Antibody Fv design against Acinetobacter TusB

The starting design is an antibody Fv that sits on a largely loop-formed surface of the sulfurtransferase complex subunit TusB from Acinetobacter. All structures and outcomes here are computed predictions, with no experimental check.

Target sequence: MSTLFLIQSDFAATPHILNKLQSLYMQDDFIILMGEAVQFITDAFLQTLNKIYLLETDCDTLMNLDIKNIEIIQYQDFAKLCIQHTRCISLK

Starting design: VH: QVQLVQSGAEVKKPGASVKVSCKASGYISSNYVINWVRQAPGQGLEWMGWIRLKSGRTNYAQKVQGRVTMTADTSTSTAYMDLRSLRSDDTAVYYCARLPYRAINNGGESGSVWGQGTTVTVSS VL: DIVMTQTPLSLSVTPGQPASISCKSSQSLVLGNTVNLLYWYLQKPGQPPQLLIYEASNRASGVPDRFSGSGSGTDFTLKISRVEAEDVGIYYCMQAFGKSHTFGQGTKVEIK

This is the structural model for those sequences.
């Protein structure tokens, strides 16, 4: 069973939240990076992961970063991921 | 090797429209964005907007908002820029470009690709 | 929109002499406390712009080491240690941090 992590922290909290995520993350867990937290996509831990999901509306400031482990999703895909996971943890 | 190939030069009268195409070759990621940038004779570079090829999401420069429509055909990997209600000061070379991108997982290298440019002349 | 201001707008340089171009942004270009999304382009006569420097300080592939970029946050500099004839053209800084791109006004570099 995999966990869906929603990373919803503001800019100031996000470095700490990513350290916490690293301690909780298990192989095949899902990560959605949201809001101001998307500014930390270059974080070393995040860049070791196979895939990170981002909402398209959060990615306008990332339009020139073609990062191989990112998948851009729409709200309907976000809702689908949330429904598909019985364990969903919001970190803020 | 990634390339952007644009449609040919256009001559238009004031009040007409122009539609410029930009065909992308090579790998197309989910965050593949085509920017449109124009340059009037003797002037600097002016960003017009971008389109994300896979979703069709756009963002337009305020100066051209309301007169420009950017679209994409994902089956042909082609972006289009349609500029309406042309004025003489729309005379420019129009570029499509994949402005700098970064492949972070491969050491953070970055690249930039520009189309060859499309000259649009608007004269009465 | 983020405003990019270049100075000077024109340089006339004796061959072999250094050149320096300043670019200032109206707000910080730092992504996630680590990466400055500031880019330098050279547009040679009759050509599309070509990338020289990415992320403030990194040379693009094939760019000679006489080109260097520095700066962080809002203040950035491009330096050419020894200007050569092939360096003639218009230099632009560009930000890629905002929801829109903006270019500086351009700096025309000529050989005396």
């Amino acid at each position: 069973m995999s966990t869906l992590f929603l990373i919803q922290s503001d800019f100031a909290a996000t470095p700490h939240i990513l350290n916490k995520l690293q301690s909780l993350y298990m192989q095949d867990d899902f990560i959605i990076l949201m809001g101001e937290a998307v500014q930390f996509i270059t974080d070393a831990f995040l860049q070791t992961l196979n895939k990170i999901y981002l909402l398209e509306t959060d990615c306008d400031t990332l339009m020139n970063l073609d990062i191989k482990n990112i998948e851009i999703i729409q709200y309907q895909d976000f809702a689908k991921l949330c429904i598909q996971h019985t364990r969903c943890i919001s970190l803020k | 090797q990634v390339q952007l190939v644009q449609s040919g030069a256009e001559v238009k009268k004031p009040g007409a429209s122009v539609k410029v195409s930009c065909k992308a070759s090579g790998y197309i990621s989910s965050n593949y964005v085509i920017n449109w940038v124009r340059q009037a004779p003797g002037q600097g570079l002016e960003w017009m907007g971008w389109i994300r090829l896979k979703s069709g999401r756009t963002n337009y420069a305020q100066k051209v908002q309301g007169r420009v429509t950017m679209t994409a055909d994902t089956s042909t990997s082609t972006a289009y820029m349609d500029l309406r209600s042309l004025r003489s000061d729309d005379t420019a070379v129009y570029y499509c470009a994949r402005l700098p991108y970064r492949a972070i997982n491969n050491g953070g290298e970055s690249g930039s690709v520009w189309g060859q440019g499309t000259t649009v002349t608007v004269s009465s | 929109d983020i405003v990019m201001t270049q100075t000077p707008l024109s340089l006339s340089v004796t061959p072999g002499q250094p050149a320096s171009i300043s670019c200032k942004s109206s707000q910080s270009l730092v992504l996630g406390n680590t990466v400055n999304l500031l880019y330098w382009y050279l547009q040679k006569p009759g050509q599309p712009p070509q990338l020289l420097i990415y992320e403030a300080s990194n040379r693009a592939s094939g760019v000679p080491d006489r080109f260097s970029g520095s700066g962080s946050g809002t203040d950035f500099t491009l330096k050419i240690s020894r200007v050569e004839a092939e360096d003639v053209g218009i230099y632009y800084c560009m930000q890629a941090f905002g929801k829109s791109h903006t270019f500086g006004q351009g700096t025309k570099v000529e050989i005396k």

HC and LC mark the binder's heavy and light chains, each numbered sequentially; residues without either label belong to the target.

HC Arg52, HC Arg57 and HC Arg98 form salt bridges with target Glu56, Asp60 and Asp66, respectively. HC Val33, HC Trp50 and LC His101 pack around Met63. LC Leu31 rests on Gln39 and Leu62, and LC Asn33 reaches Phe11. Each trial mutates the parent, meaning the best design so far, and is compared with it.

1. With HC Ala103Asp and LC Asn33Tyr, predicted affinity for the target increases. The tyrosine keeps the contact with Phe11 and extends to Pro15 and Phe40, a nonpolar patch that plausibly suits a ring better than a small amide. HC residue 103 only trades a glancing contact with Asp66 for one with Lys68. At Thr42, packing by LC Val35 replaces a hydrogen bond from LC Thr34. Both mutations carry forward, their separate shares unknown.

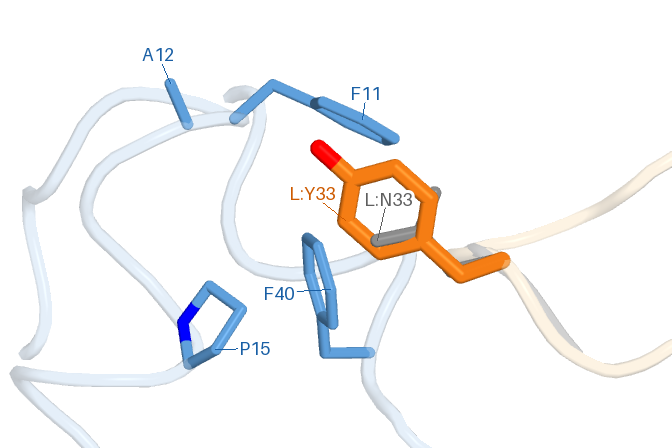
LC Asn33Tyr, with the old side chain in gray, the new one in orange, and target Phe11, Ala12, Pro15 and Phe40 in blue. Dashes in these pictures mark polar contacts in a single prediction; the text follows the consensus of the predictions, so the two can differ.

2. For LC Leu31Thr with LC Ser100Arg, the computed effect on binding is unfavorable. Threonine gives up the leucine's packing against Gln39 and Leu62, and LC Tyr33 comes off Phe11. The arginine finds no stable partner where the serine grazed Met63. A short polar side chain probably fills the leucine's place poorly. The parent stays.

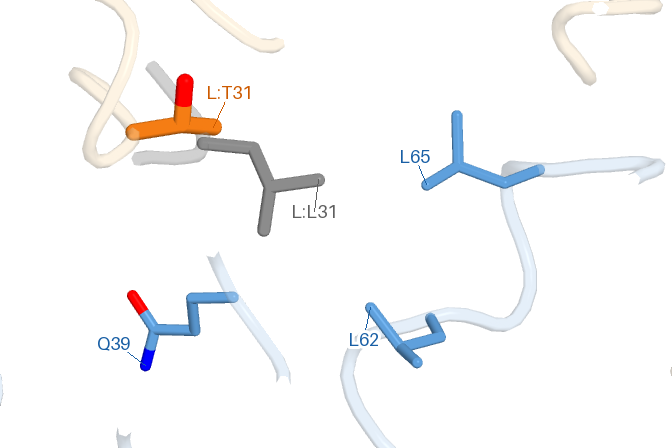
LC Leu31Thr beside target Gln39, Leu62 and Leu65.

3. The HC Pro100Phe, HC Ile104Lys variant shows improved binding in the prediction. Proline only brushes Asn64, whereas phenylalanine lies along Asn64, Leu65 and Asp66. Nearby, HC Arg102 gains backbone hydrogen bonds to Asp66 and Lys68, and farther off HC Arg52 settles against Met63. Better coverage of this loop may outweigh the losses, which include the isoleucine's packing on Gln47 and hydrogen bonds from HC Ser29 and HC Asn31. The lysine has no steady contact here. Both mutations join the parent.

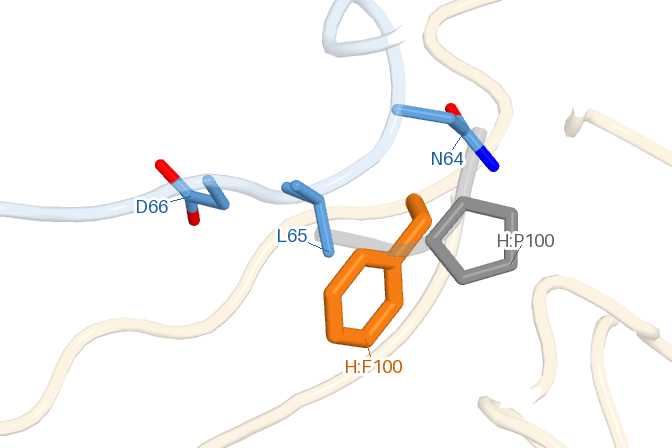
HC Pro100Phe beside target Asn64, Leu65 and Asp66.

4. With HC Asn35Asp and HC Tyr101Phe, modelled affinity is roughly maintained. Neither side chain at HC 35 engages the target consistently, and either ring at HC 101 only skims Asp66, so the tyrosine hydroxyl appears to contribute little. Neither mutation is kept.

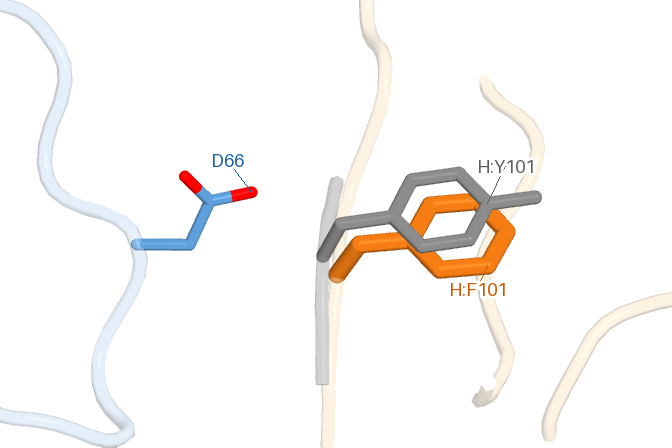
HC Tyr101Phe beside target Asp66.

5. For LC His101Val alone, the predicted effect on binding is favorable. Both side chains make only marginal contact with Asn64, but the surroundings adjust. HC Asn35 gains a hydrogen bond to Asn64, HC Phe100 and LC Tyr39 lose their hold on it, and LC Thr34 packs against Thr42. The benefit is probably indirect, with the smaller valine letting Asn64 change partners. The valine carries forward.

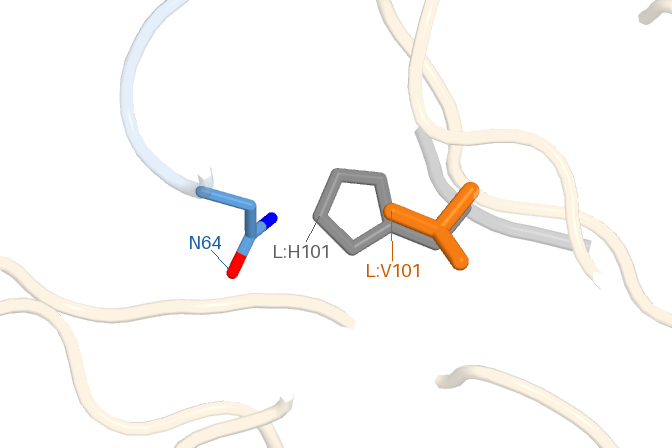
LC His101Val beside target Asn64.

6. The HC Asn35Glu, HC Arg57Lys variant shows greatly reduced binding in the model. Glutamate, longer and unable to donate a hydrogen bond when charged, loses the bond to Asn64. Lysine retains the Asp60 salt bridge and the Glu56 contact but no longer covers Thr57, perhaps for lack of arginine's broad, flat tip. Either loss could matter, and the parent is retained.

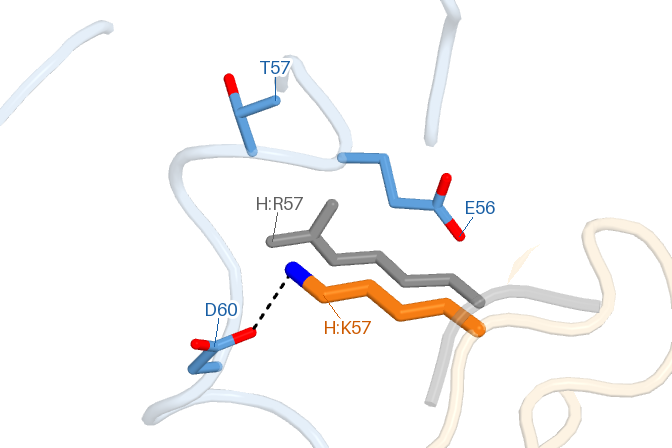
HC Arg57Lys beside target Glu56, Thr57 and Asp60.

7. With HC Leu99Gln and LC Gly98Lys, expected affinity decreases. Glutamine, like leucine, hardly reaches Asn64. The lysine extends the glycine's faint Thr61 contact to Asp60 and Met63 without forming a salt bridge. HC Ser29 and HC Ser30 gain hydrogen bonds, but packing is lost at Thr57, Met63 and Asp66. Polar groups without firm partners may be costly at an interface. Both mutations are dropped.

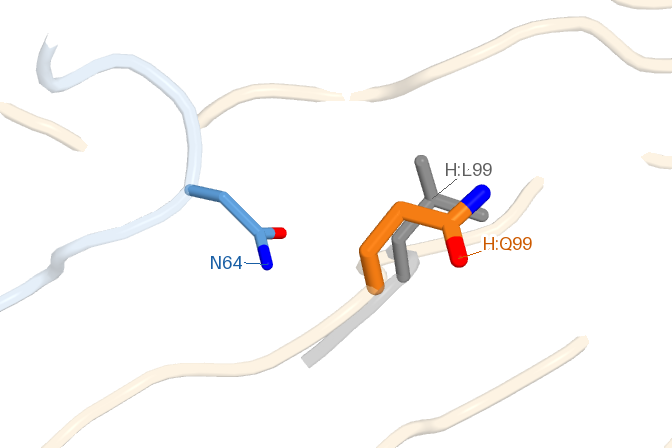
HC Leu99Gln beside target Asn64.

8. For HC Asn31Val with HC Arg98Asn, the modelled effect on binding is strongly unfavorable. Valine packs against Ile70 and Ile72, but its side chain cannot reproduce the hydrogen bond to the Ile70 backbone. The short, neutral asparagine at HC 98 loses the Asp66 salt bridge and gains nothing. Added nonpolar contact seems a poor substitute for these polar links. The parent stands.

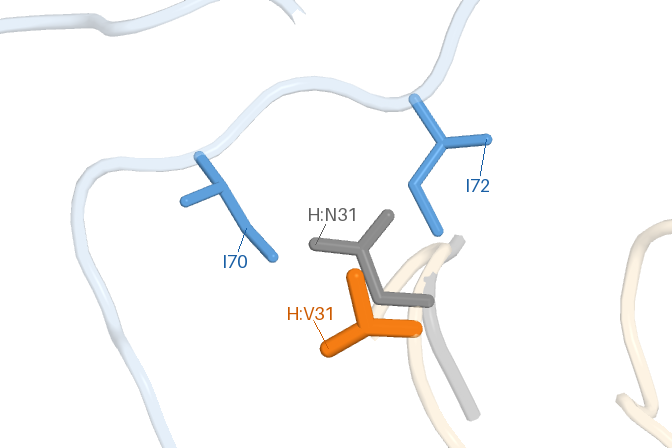
HC Asn31Val beside target Ile70 and Ile72.

9. The HC Asn31Arg, LC Thr34Leu variant shows reduced predicted binding. Arginine moves the backbone hydrogen bond from Ile70 to Ile67 and the packing from Ile72 to Ile70. Leucine has no hydroxyl and forfeits both the hydrogen bond and the close fit to Thr42. Compact polar residues may suit both sites better, although the pairing prevents separating them. Neither mutation is kept.

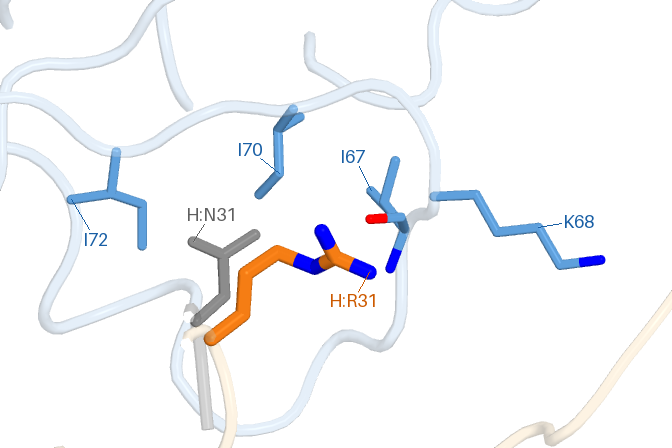
HC Asn31Arg beside target Ile67, Lys68, Ile70 and Ile72.

10. With LC Leu31Phe and LC Phe97Tyr, computed affinity decreases. The new phenylalanine holds Gln39 and Leu62 and adds Ile41 and Leu65, while LC 97 stays at the fringe of Gln39 and Thr61. However, HC Asn35 loses its bond to Asn64, and HC Arg52 its packing on Met63. Extra bulk may improve the local fit while disturbing the heavy chain's. The parent stays.

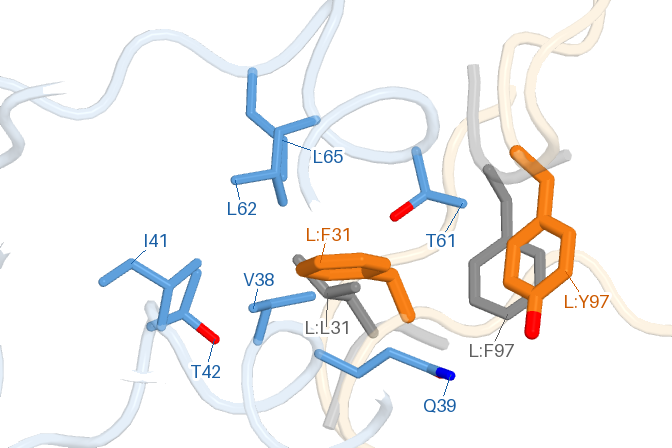
LC Leu31Phe and LC Phe97Tyr among target residues including Gln39, Ile41, Thr61, Leu62 and Leu65.

11. For LC Phe97Asn with LC Gly98Asn, the predicted effect on binding is essentially null. LC 97 loses only light contact with Gln39 and Thr61, LC 98 still grazes Thr61, and LC Lys99 comes to rest on Asp60. These peripheral positions seem to tolerate small amides. The parent is unchanged.

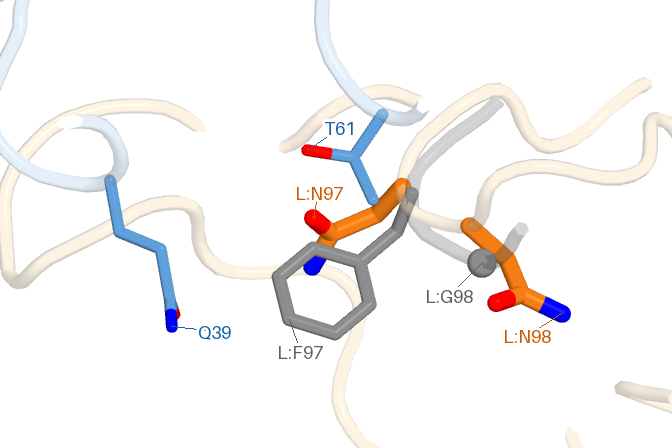
LC Phe97Asn and LC Gly98Asn beside target Gln39 and Thr61.

12. The HC Trp50Pro, HC Arg52His variant shows sharply reduced binding in the prediction, and the pose shifts. Proline meets Asn64 where tryptophan covered Asp60 and Met63. Histidine bonds to the Met63 backbone but lacks the arginine's Glu56 salt bridge and its packing on Met63 and Ile72. Removing a broad ring and a long cation together probably takes away an anchor, and proline may also strain the backbone. Both are discarded.

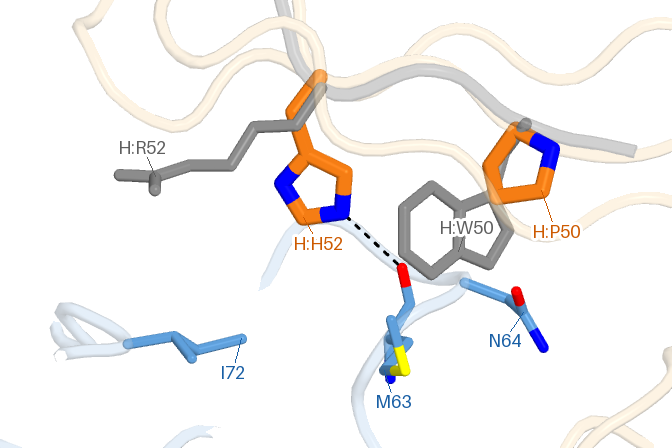
HC Trp50Pro and HC Arg52His near target Met63, Asn64 and Ile72, with the old binder overlaid on the new pose.

13. With HC Leu99Met and HC Phe100Pro, modelled affinity decreases. Methionine packs more closely on Asn64 than leucine does, but restoring proline removes the ring from Asp66. HC Arg102 also loses the backbone bonds to Asp66 and Lys68 that arrive in trial 3, which suggests that phenylalanine helps position this loop. The parent is retained.

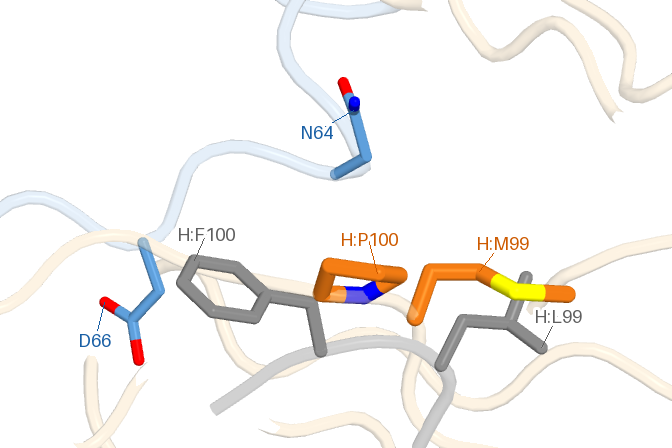
HC Leu99Met and HC Phe100Pro beside target Asn64 and Asp66.

14. For HC Trp50Phe with LC Leu37Ile, the computed effect on binding is strongly unfavorable. The smaller ring keeps Met63 but no longer spans to Asp60, and isoleucine, branched nearer the backbone, scarcely reaches Leu65 where leucine packs against it. Both substitutions are conservative, so exact size and shape appear to matter at one site or both. Neither carries forward.

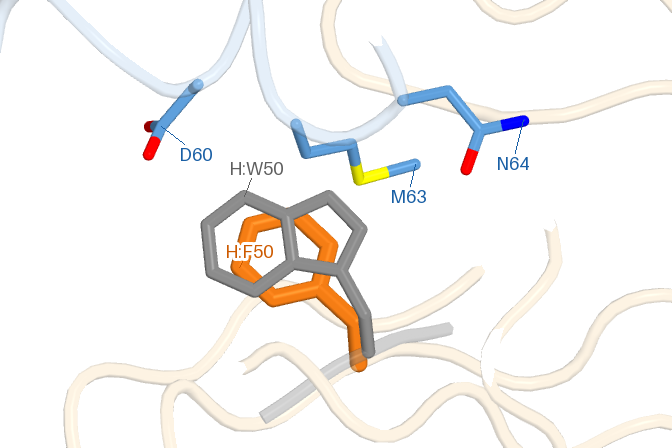
HC Trp50Phe beside target Asp60, Met63 and Asn64.

15. The HC Tyr32Leu, HC Tyr101Phe variant shows improved predicted binding. HC Phe101 now packs on Asp66, taking over from HC Phe100, while HC Asn31 and HC Arg52 gain hydrogen bonds to the Ile72 backbone. HC 32 has no lasting target contact before or after, so any effect there is presumably indirect. HC Tyr101Phe also appears in the neutral trial 4, with a different partner and parent, and cannot be credited alone. Both mutations are kept.

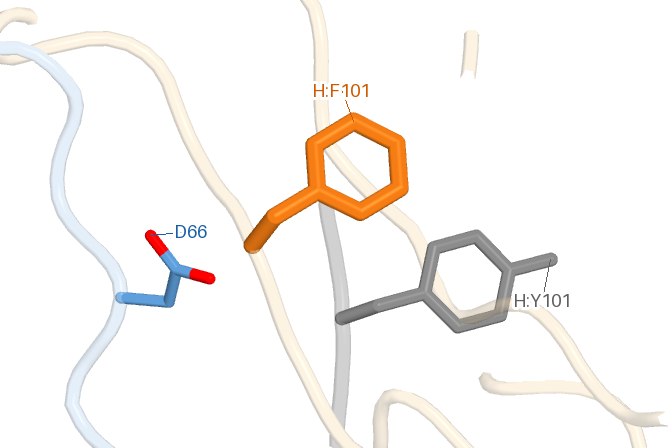
HC Tyr101Phe next to target Asp66.

The trial 15 variant is the best overall, with a confidently modelled interface and far better predicted binding than the start. It carries HC Tyr32Leu, HC Pro100Phe, HC Tyr101Phe, HC Ala103Asp, HC Ile104Lys, LC Asn33Tyr and LC His101Val. In this design, HC Lys104 hydrogen-bonds to Asn50 and the Thr48 backbone.

Final design: VH: QVQLVQSGAEVKKPGASVKVSCKASGYISSNLVINWVRQAPGQGLEWMGWIRLKSGRTNYAQKVQGRVTMTADTSTSTAYMDLRSLRSDDTAVYYCARLFFRDKNNGGESGSVWGQGTTVTVSS VL: DIVMTQTPLSLSVTPGQPASISCKSSQSLVLGYTVNLLYWYLQKPGQPPQLLIYEASNRASGVPDRFSGSGSGTDFTLKISRVEAEDVGIYYCMQAFGKSVTFGQGTKVEIK

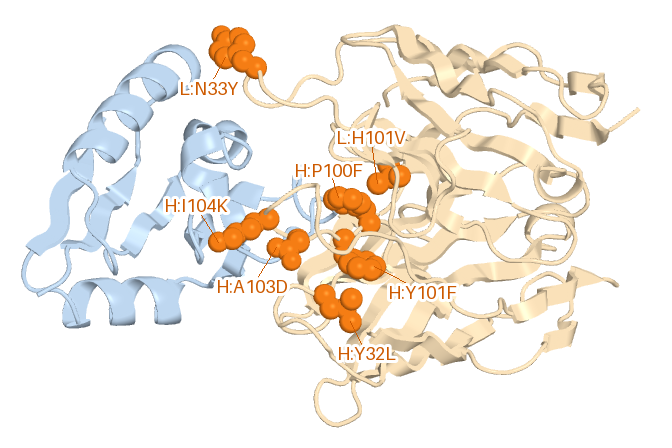
The whole final complex, with the target pale blue, the binder pale orange, and side chains that differ from the start as orange spheres.

The predictions favor a binder that meets target Glu56, Asp60 and Asp66 with arginines at HC 52, 57 and 98, and covers Asp60 and Met63 with tryptophan at HC 50. They also favor phenylalanines at HC 100 and 101 along Leu65 and Asp66, tyrosine at LC 33 on the Phe11, Pro15 and Phe40 patch, leucine at LC 31, and a small valine at LC 101. Compact hydrogen-bonding residues complete the fit: asparagine at HC 31 for the Ile70 and Ile72 backbone, asparagine at HC 35 for Asn64, and threonine at LC 34 for Thr42.

Most of these preferences are inferred from paired mutations. Within that limit, the predictions argue against shrinking HC Trp50, removing salt bridges, returning proline to HC 100, or trading hydrogen bonds for nonpolar bulk. They also favor keeping HC Arg52 against Met63, a contact missing from every weaker variant after trial 3, even when only the light chain is mutated.